# A nanobody interface on the acetolactate synthase 2 small subunit

The surface covered by the nanobody spans a helix, the following loop and the C-terminal strand of the gammaproteobacterial acetolactate synthase 2 small subunit, along with neighbouring segments. All structures and outcomes are computed: candidates are ranked by their predicted interfaces, and none is measured in an assay.

Target sequence: MEEYQLTLKANKRPETLERILRVIRHRGFEVKCLNVESTDSAFNLNFTLASKRPLSLLSHQLEKLFDIIEIN

Starting nanobody: QVQLVESGGGLVQAGGSLRLSCAASGSISSRNIMGWYRQAPGKERELVAAISSDGSSDYADSVKGRFTISRDNAKNTVYLQMNSLKPEDTAVYYCNFRLFVSRGDYTRTYLYWGKGTPVTVSS

Predicted complex (target, then binder):
Amino acid sequence: MEEYQLTLKANKRPETLERILRVIRHRGFEVKCLNVESTDSAFNLNFTLASKRPLSLLSHQLEKLFDIIEIN
Amino acid sequence: QVQLVESGGGLVQAGGSLRLSCAASGSISSRNIMGWYRQAPGKERELVAAISSDGSSDYADSVKGRFTISRDNAKNTVYLQMNSLKPEDTAVYYCNFRLFVSRGDYTRTYLYWGKGTPVTVSS
């Protein structure tokens, strides 16, 4: 079981946060902590995640989402 | 390194059309997304449309049905056809290129922006 820090910047649309969380769940990652900072047009998201799987599996799926601006 | 050159902006009457072009130069071998953002005075830059290197696309709700994004992978060029333009479409339009590079267990994003091309829609 590994613990990861993941920072995302994303476009702010009504479904954006829900869609990100769905991808995280479907890829077998547990959200331990989430901080959300919101502007008029963007979310800044800081996740603490836990999984037996490598983070790259999640990152590859997140990059397919058009609303994702940055992954770190 | 990627460089972006935008063209096609200008002044147009409401209900009119414009076609924006953005040519990307440089070595482009990774999965990428090209798109258009816009920024009106006093507002934050917002997504208009994006298209992946595999051809899939998405649009902001405010432009869906009026704007069409397309790309020519051979020319590394993205196009935005803007129809039925409204005064609220007035903004500086920026070309955007997002490159995702995986190294081991992490992915890094490289973002490139054009200088912007102004679009003014008069009523």
């Amino acid at each position: 079981m590994e613990e990861y820090q993941l920072t995302l910047k994303a476009n702010k649309r009504p479904e954006t946060l829900e869609r990100i969380l769905r991808v995280i769940r479907h890829r077998g990652f547990e959200v331990k902590c989430l901080n959300v900072e919101s502007t008029d047009s963007a979310f800044n998201l800081n996740f603490t995640l836990a999984s037996k799987r490598p983070l790259s599996l999640l990152s590859h799926q997140l990059e397919k989402l058009f609303d994702i601006i940055e992954i770190n | 390194q990627v460089q972006l050159v935008e063209s096609g902006g200008g002044l147009v009457q409401a209900g009119g059309s414009l076609r924006l072009s953005c040519a990307a130069s440089g070595s482009i071998s990774s999965r990428n997304i090209m798109g258009w953002y816009r920024q009106a005075p006093g507002k934050e830059r917002e997504l208009v449309a994006a298209i992946s290197s595999d051809g899939s696309s998405d649009y902001a709700d405010s432009v869906k049905g009026r704007f069409t994004i397309s790309r020519d992978n051979a020319k590394n060029t993205v196009y935005l056809q803007m129809n039925s333009l409204k005064p609220e479409d007035t903004a500086v339009y920026y070309c955007n290129f997002r490159l995702f590079v995986s190294r081991g267990d992490y992915t890094r994003t490289y973002l490139y922006w054009g200088k912007g091309t102004p679009v003014t829609v008069s009523s």

Numbering runs sequentially along each chain and follows no antibody scheme. Each candidate adds substitutions to the parent sequence, the best binder so far.

## CDR2 and CDR3

S56R + T107N, in CDR2 and CDR3 respectively, leaves the ranking about the same. Neither this candidate nor the starting nanobody is placed reliably on the target, so contacts cannot be compared, and the pair is not kept.

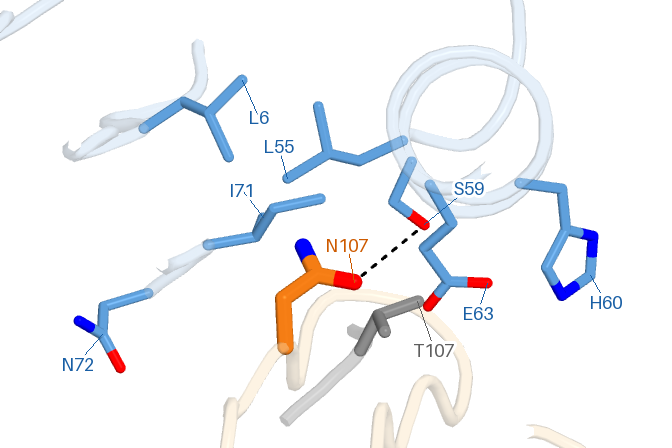
T107N is shown near target S59, H60 and E63, with the old side chain gray, the new one orange and target residues blue. In every panel, a dashed line is a polar contact in that particular model; some don't hold up in repeat predictions, and the text doesn't count them.

F100T + L111A, both in CDR3, ranks far higher and becomes the parent sequence. The binder now adopts a well-defined position, with T100 against E63 in the target helix. Binder A111 rests on target E70 and hydrogen bonds to it through its own backbone. Smaller side chains may let CDR3 settle onto this surface, though the comparison cannot divide the credit.

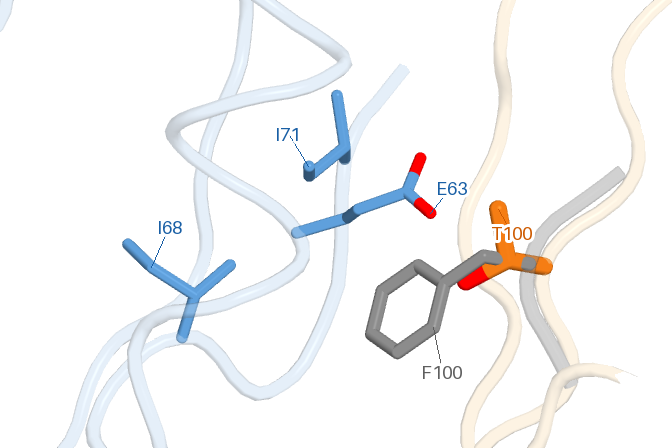
F100T is shown with target E63, I68 and I71.

With S57A + A111L, predicted affinity is far lower, and the parent sequence stands. Binder S57, in CDR2, only grazes target F66 beforehand, whereas A111 packs and hydrogen bonds at target E70. The candidate has no reliable placement, and the restored leucine is the likelier cause.

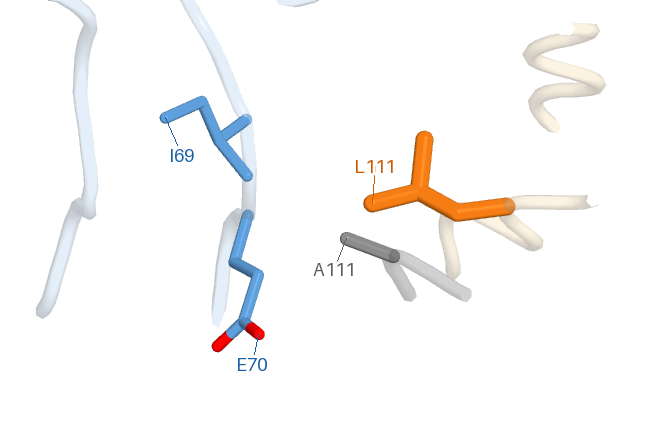
A111L is shown beside target I69 and E70.

S57T + D105N ranks lower and is discarded. Binder position 57 stays at the fringe of target F66, while position 105, in CDR3, goes from brushing target P54, L55 and S56 to brushing only the last. Elsewhere, binder S56 closes onto target F66, and binder D58 approaches the similarly charged target D67.

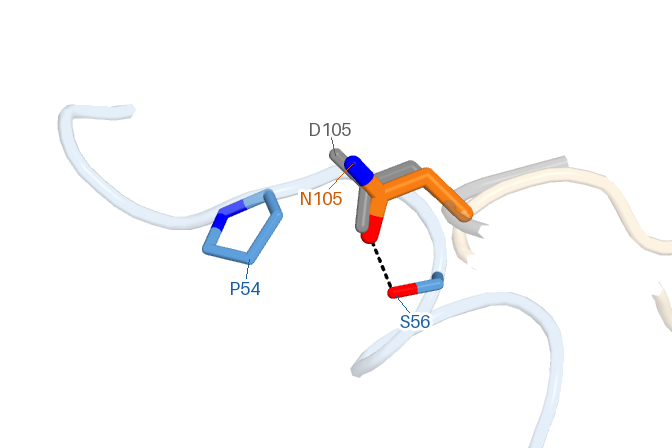
D105N is shown with target P54 and S56.

S57T alone is also expected to hurt and is dropped, so the preceding decline does not require D105N. Threonine makes as little contact with target F66 as serine does, but binder D58 again sits near target D67. The branched side chain may shift CDR2 enough for these acids to repel.

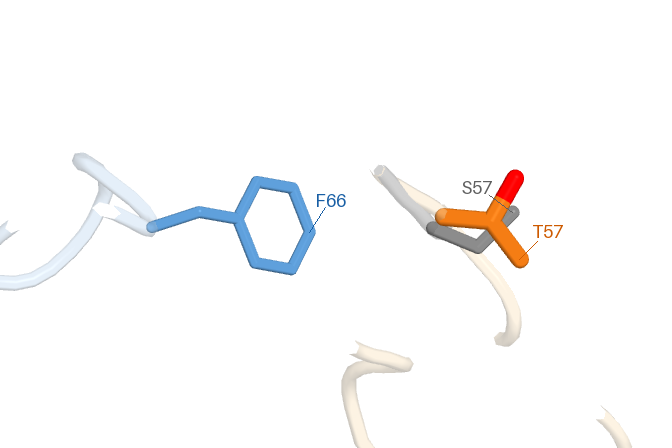
S57T is shown next to target F66.

## CDR3 along the target's C-terminal strand

With R98T, the modelled interface deteriorates sharply, and arginine is retained. Binder R98 hydrogen bonds to the backbone of target F66 and I68 and lies against target I69. Threonine is probably too short to reach these backbone groups, and the candidate has no dependable pose.

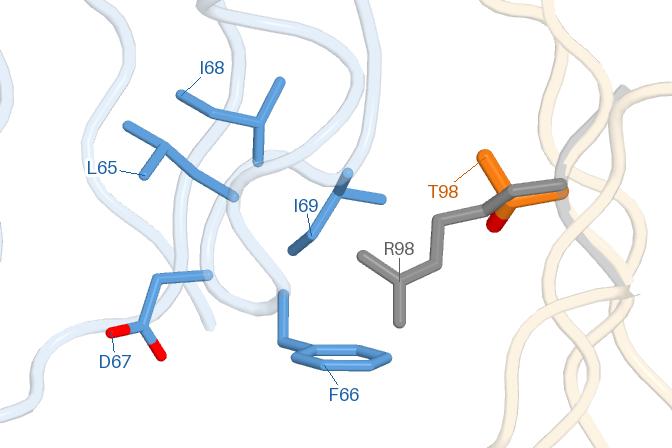
R98T is laid onto the parent's pose, with target L65, F66, D67, I68 and I69.

T109M ranks higher and is carried forward. Binder T109 touches target E70 and I71, and methionine extends that contact to target E63, I68 and I69 while keeping the backbone-to-backbone hydrogen bond with I71. Its long, flexible, nonpolar side chain appears to fill space between helix and strand, outweighing the loss of the hydrogen bond from binder A111 to target E70.

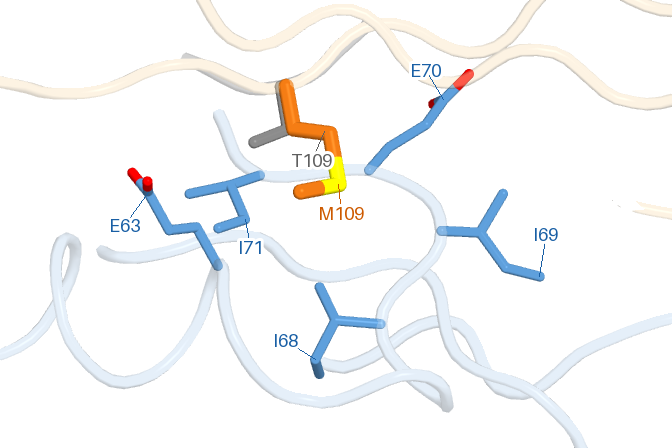
T109M is shown among target E63, I68, I69, E70 and I71.

## The surroundings of target F66 and the CDR3 tip

S57A has no appreciable effect on rank and is not adopted. Alanine, like serine, only skims target F66, which suggests that the hydroxyl is dispensable. A new contact between binder R108 and target N72 brings no evident benefit.

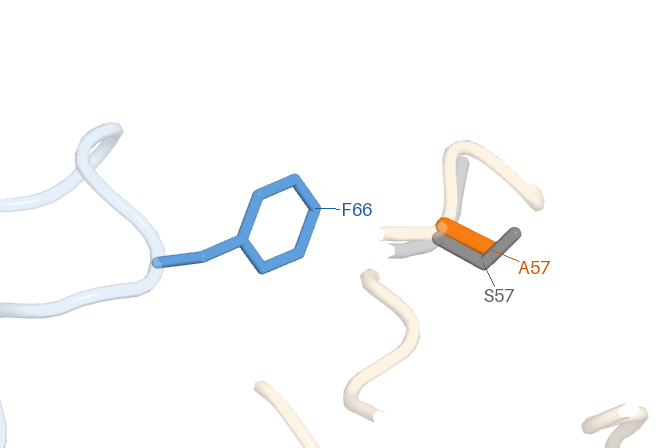
S57A is shown next to target F66.

I33W + D105N ranks far lower and is rejected. In CDR1, I33 lies against target F66. Tryptophan keeps that contact, reaches target K64 and hydrogen bonds to the backbone of target E63, while binder position 105 remains peripheral. Binder L47 gains contact with target N11, but binder S52 loses target F66. The large ring may disturb the fit around F66 despite its added contacts, although it is not tested alone.

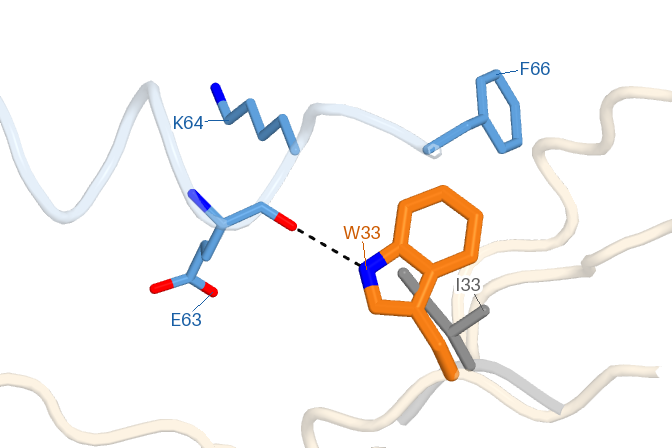
I33W is shown with target E63, K64 and F66.

For S56N, predicted affinity is essentially unchanged, and the parent sequence stays. Asparagine rests against target F66, which serine hardly reaches, but this extra contact does not register in the ranking.

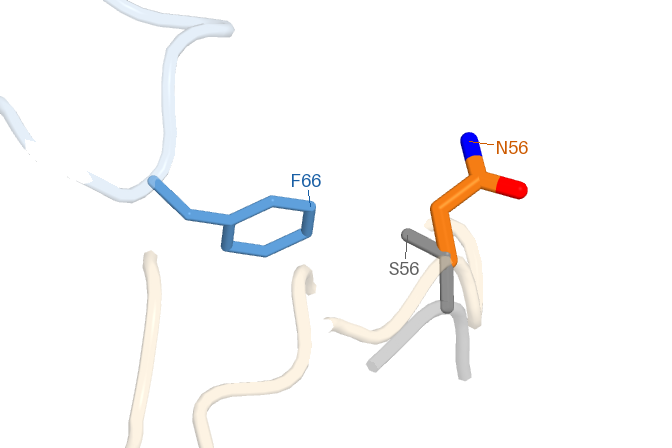
S56N is shown beside target F66.

D105S ranks level with the parent sequence and is set aside. Either residue makes only glancing contact with target S56, so the charge at this CDR3 position seems to matter little.

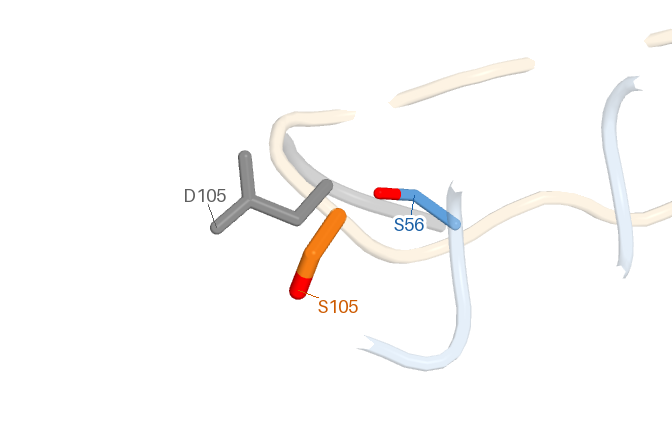
D105S is shown near target S56.

R108W is expected neither to help nor to hurt, and it is not kept. Arginine lightly touches target I71 and N72, whereas tryptophan lies against N72. A polar residue at the end of the target chain may offer an aromatic ring little to bury against.

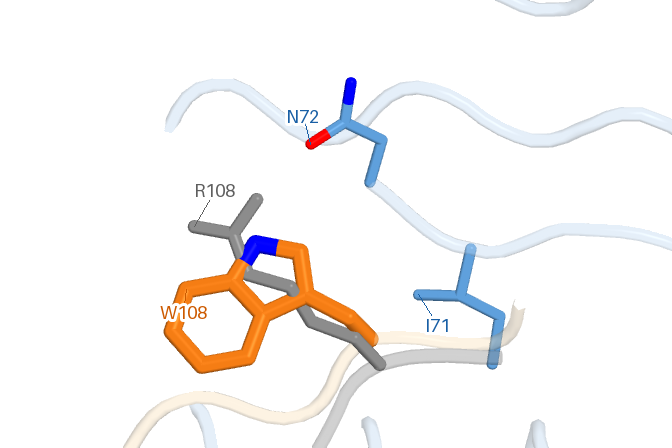
R108W is shown with target I71 and N72.

I33S lowers predicted affinity, so isoleucine remains. Serine scarcely reaches the target F66 ring that isoleucine packs against. Together with the tryptophan candidate, this suggests that a medium-sized hydrophobic side chain suits the position.

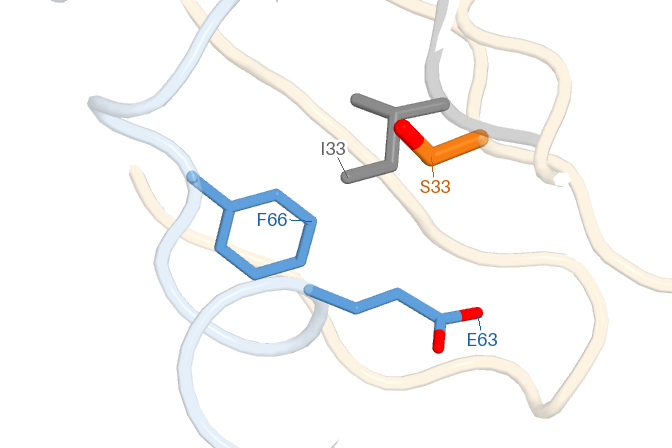
I33S is shown with target E63 and F66.

S52N + D58Y, both in CDR2, ranks about the same and is not taken forward. Both positions keep contact with target F66, and tyrosine replaces the aspartate's salt bridge to target R13 with packing. Binder L47 and R108 gain contacts with target F66 and N72 respectively, and binder A111 recovers its hydrogen bond to target E70. These gains may simply offset the lost charge pair.

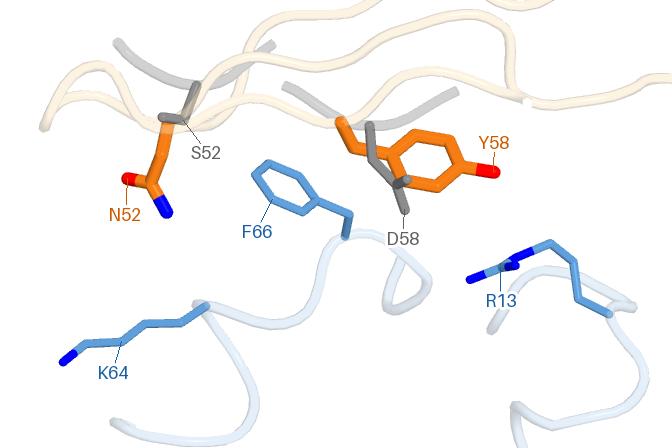
S52N + D58Y is shown with target R13, K64 and F66.

## The target helix and adjoining strand

When S56R + T107N is applied to the current parent sequence, the modelled interface improves, and both substitutions are kept. Binder R56 lies on target F66, which serine only grazes, and hydrogen bonds to the backbone of target K64. Where binder T107 skims the helix, N107 hydrogen bonds to target E63 and, through its own backbone, to target S59. Neighbouring binder Y106 gains contacts with target L6, S56 and S59.

The two contributions are not separated. The same pair is neutral in the starting nanobody, so these polar contacts probably depend on a binder that is already well seated.

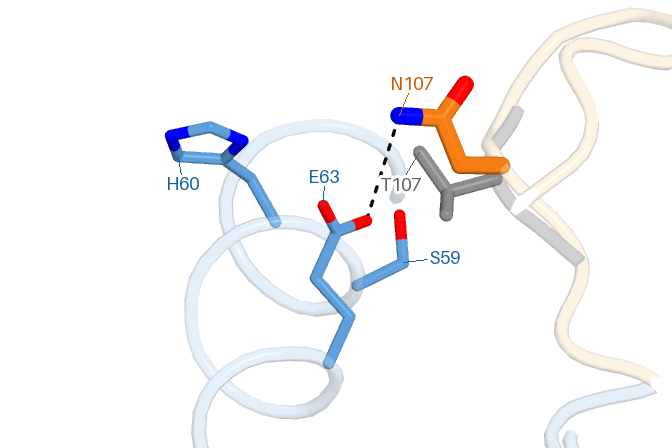
T107N is shown with target S59, H60 and E63.

The reversion M109T ranks lower, and methionine stays. Threonine preserves the backbone pairing with target I71 and adds a hydrogen bond to that residue's backbone, while binder A111 regains its bond to target E70. However, position 109 no longer packs against target E63, I68, I69 or E70. Filling this space appears to be worth more than the hydrogen bonds.

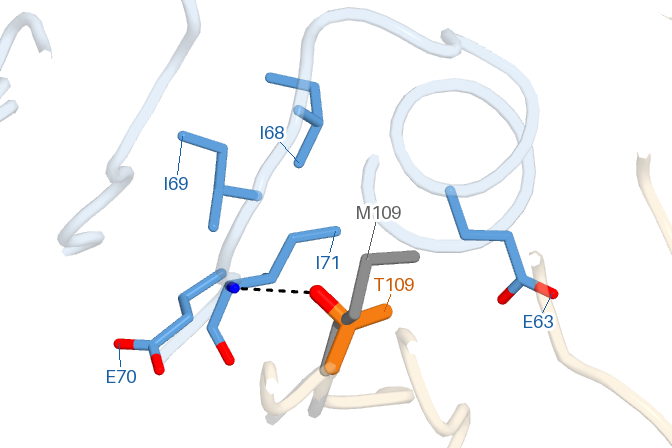
M109T is shown among target E63, I68, I69, E70 and I71.

With A111L alone, predicted affinity is far lower, and alanine is retained. Alanine sits on target E70, whereas leucine meets target I69, and binder framework residue R45 loses contact with target S41. The extra bulk plausibly shifts the binder's seating, which also fits the earlier paired substitutions at this position.

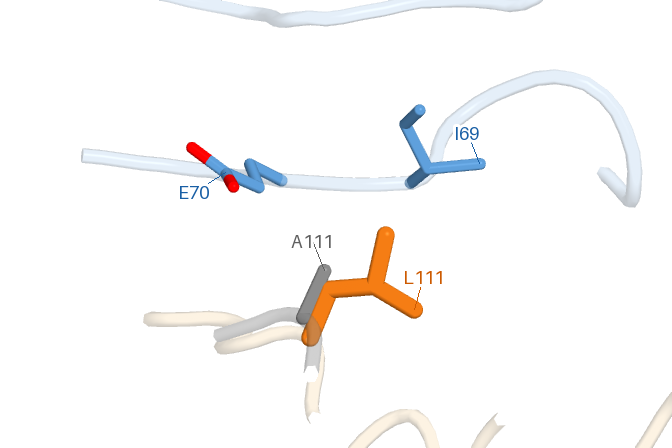
A111L is shown beside target I69 and E70.

## The complete interface

The best design carries S56R + F100T + T107N + T109M + L111A. It ranks far above the starting nanobody, and its interface is predicted with confidence.

Final nanobody: QVQLVESGGGLVQAGGSLRLSCAASGSISSRNIMGWYRQAPGKERELVAAISSDGRSDYADSVKGRFTISRDNAKNTVYLQMNSLKPEDTAVYYCNFRLTVSRGDYNRMYAYWGKGTPVTVSS

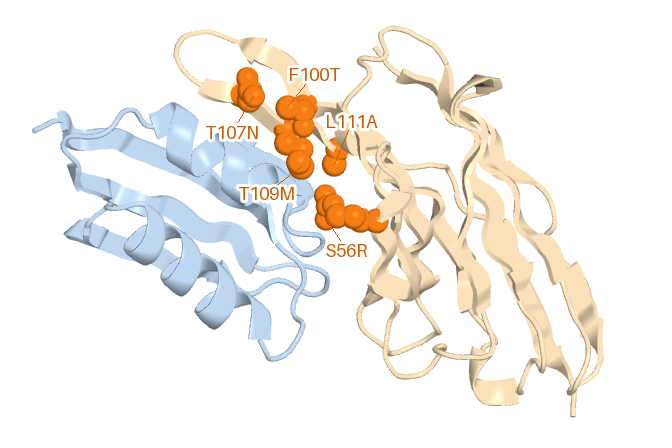
The whole final complex is shown with the target pale blue, the binder pale orange and side chains that differ from the start as orange spheres.

The predictions favor a CDR3 fitted closely along the target's C-terminal strand. The clearest requirements in the binder are arginine at 98 to reach the target backbone, a long nonpolar side chain such as methionine at 109, and a small one such as alanine at 111. Target F66 forms another centre, surrounded by binder I33, A50, S52, R56 and D58, with moderate hydrophobic bulk preferred at 33.

Along the target helix, the models favor hydrogen bonding by binder R56 and N107, supported only as a pair, while the contribution of binder T100 is never isolated. Salt bridges from binder R31 to target E63 and binder E44 to target K12 are present but untested.

The changes to avoid, by these predictions, are leucine at 111, threonine at 57, 98 or 109, and serine or probably tryptophan at 33. Binder positions 105 and 108 tolerate the single substitutions tried, with no predicted gain.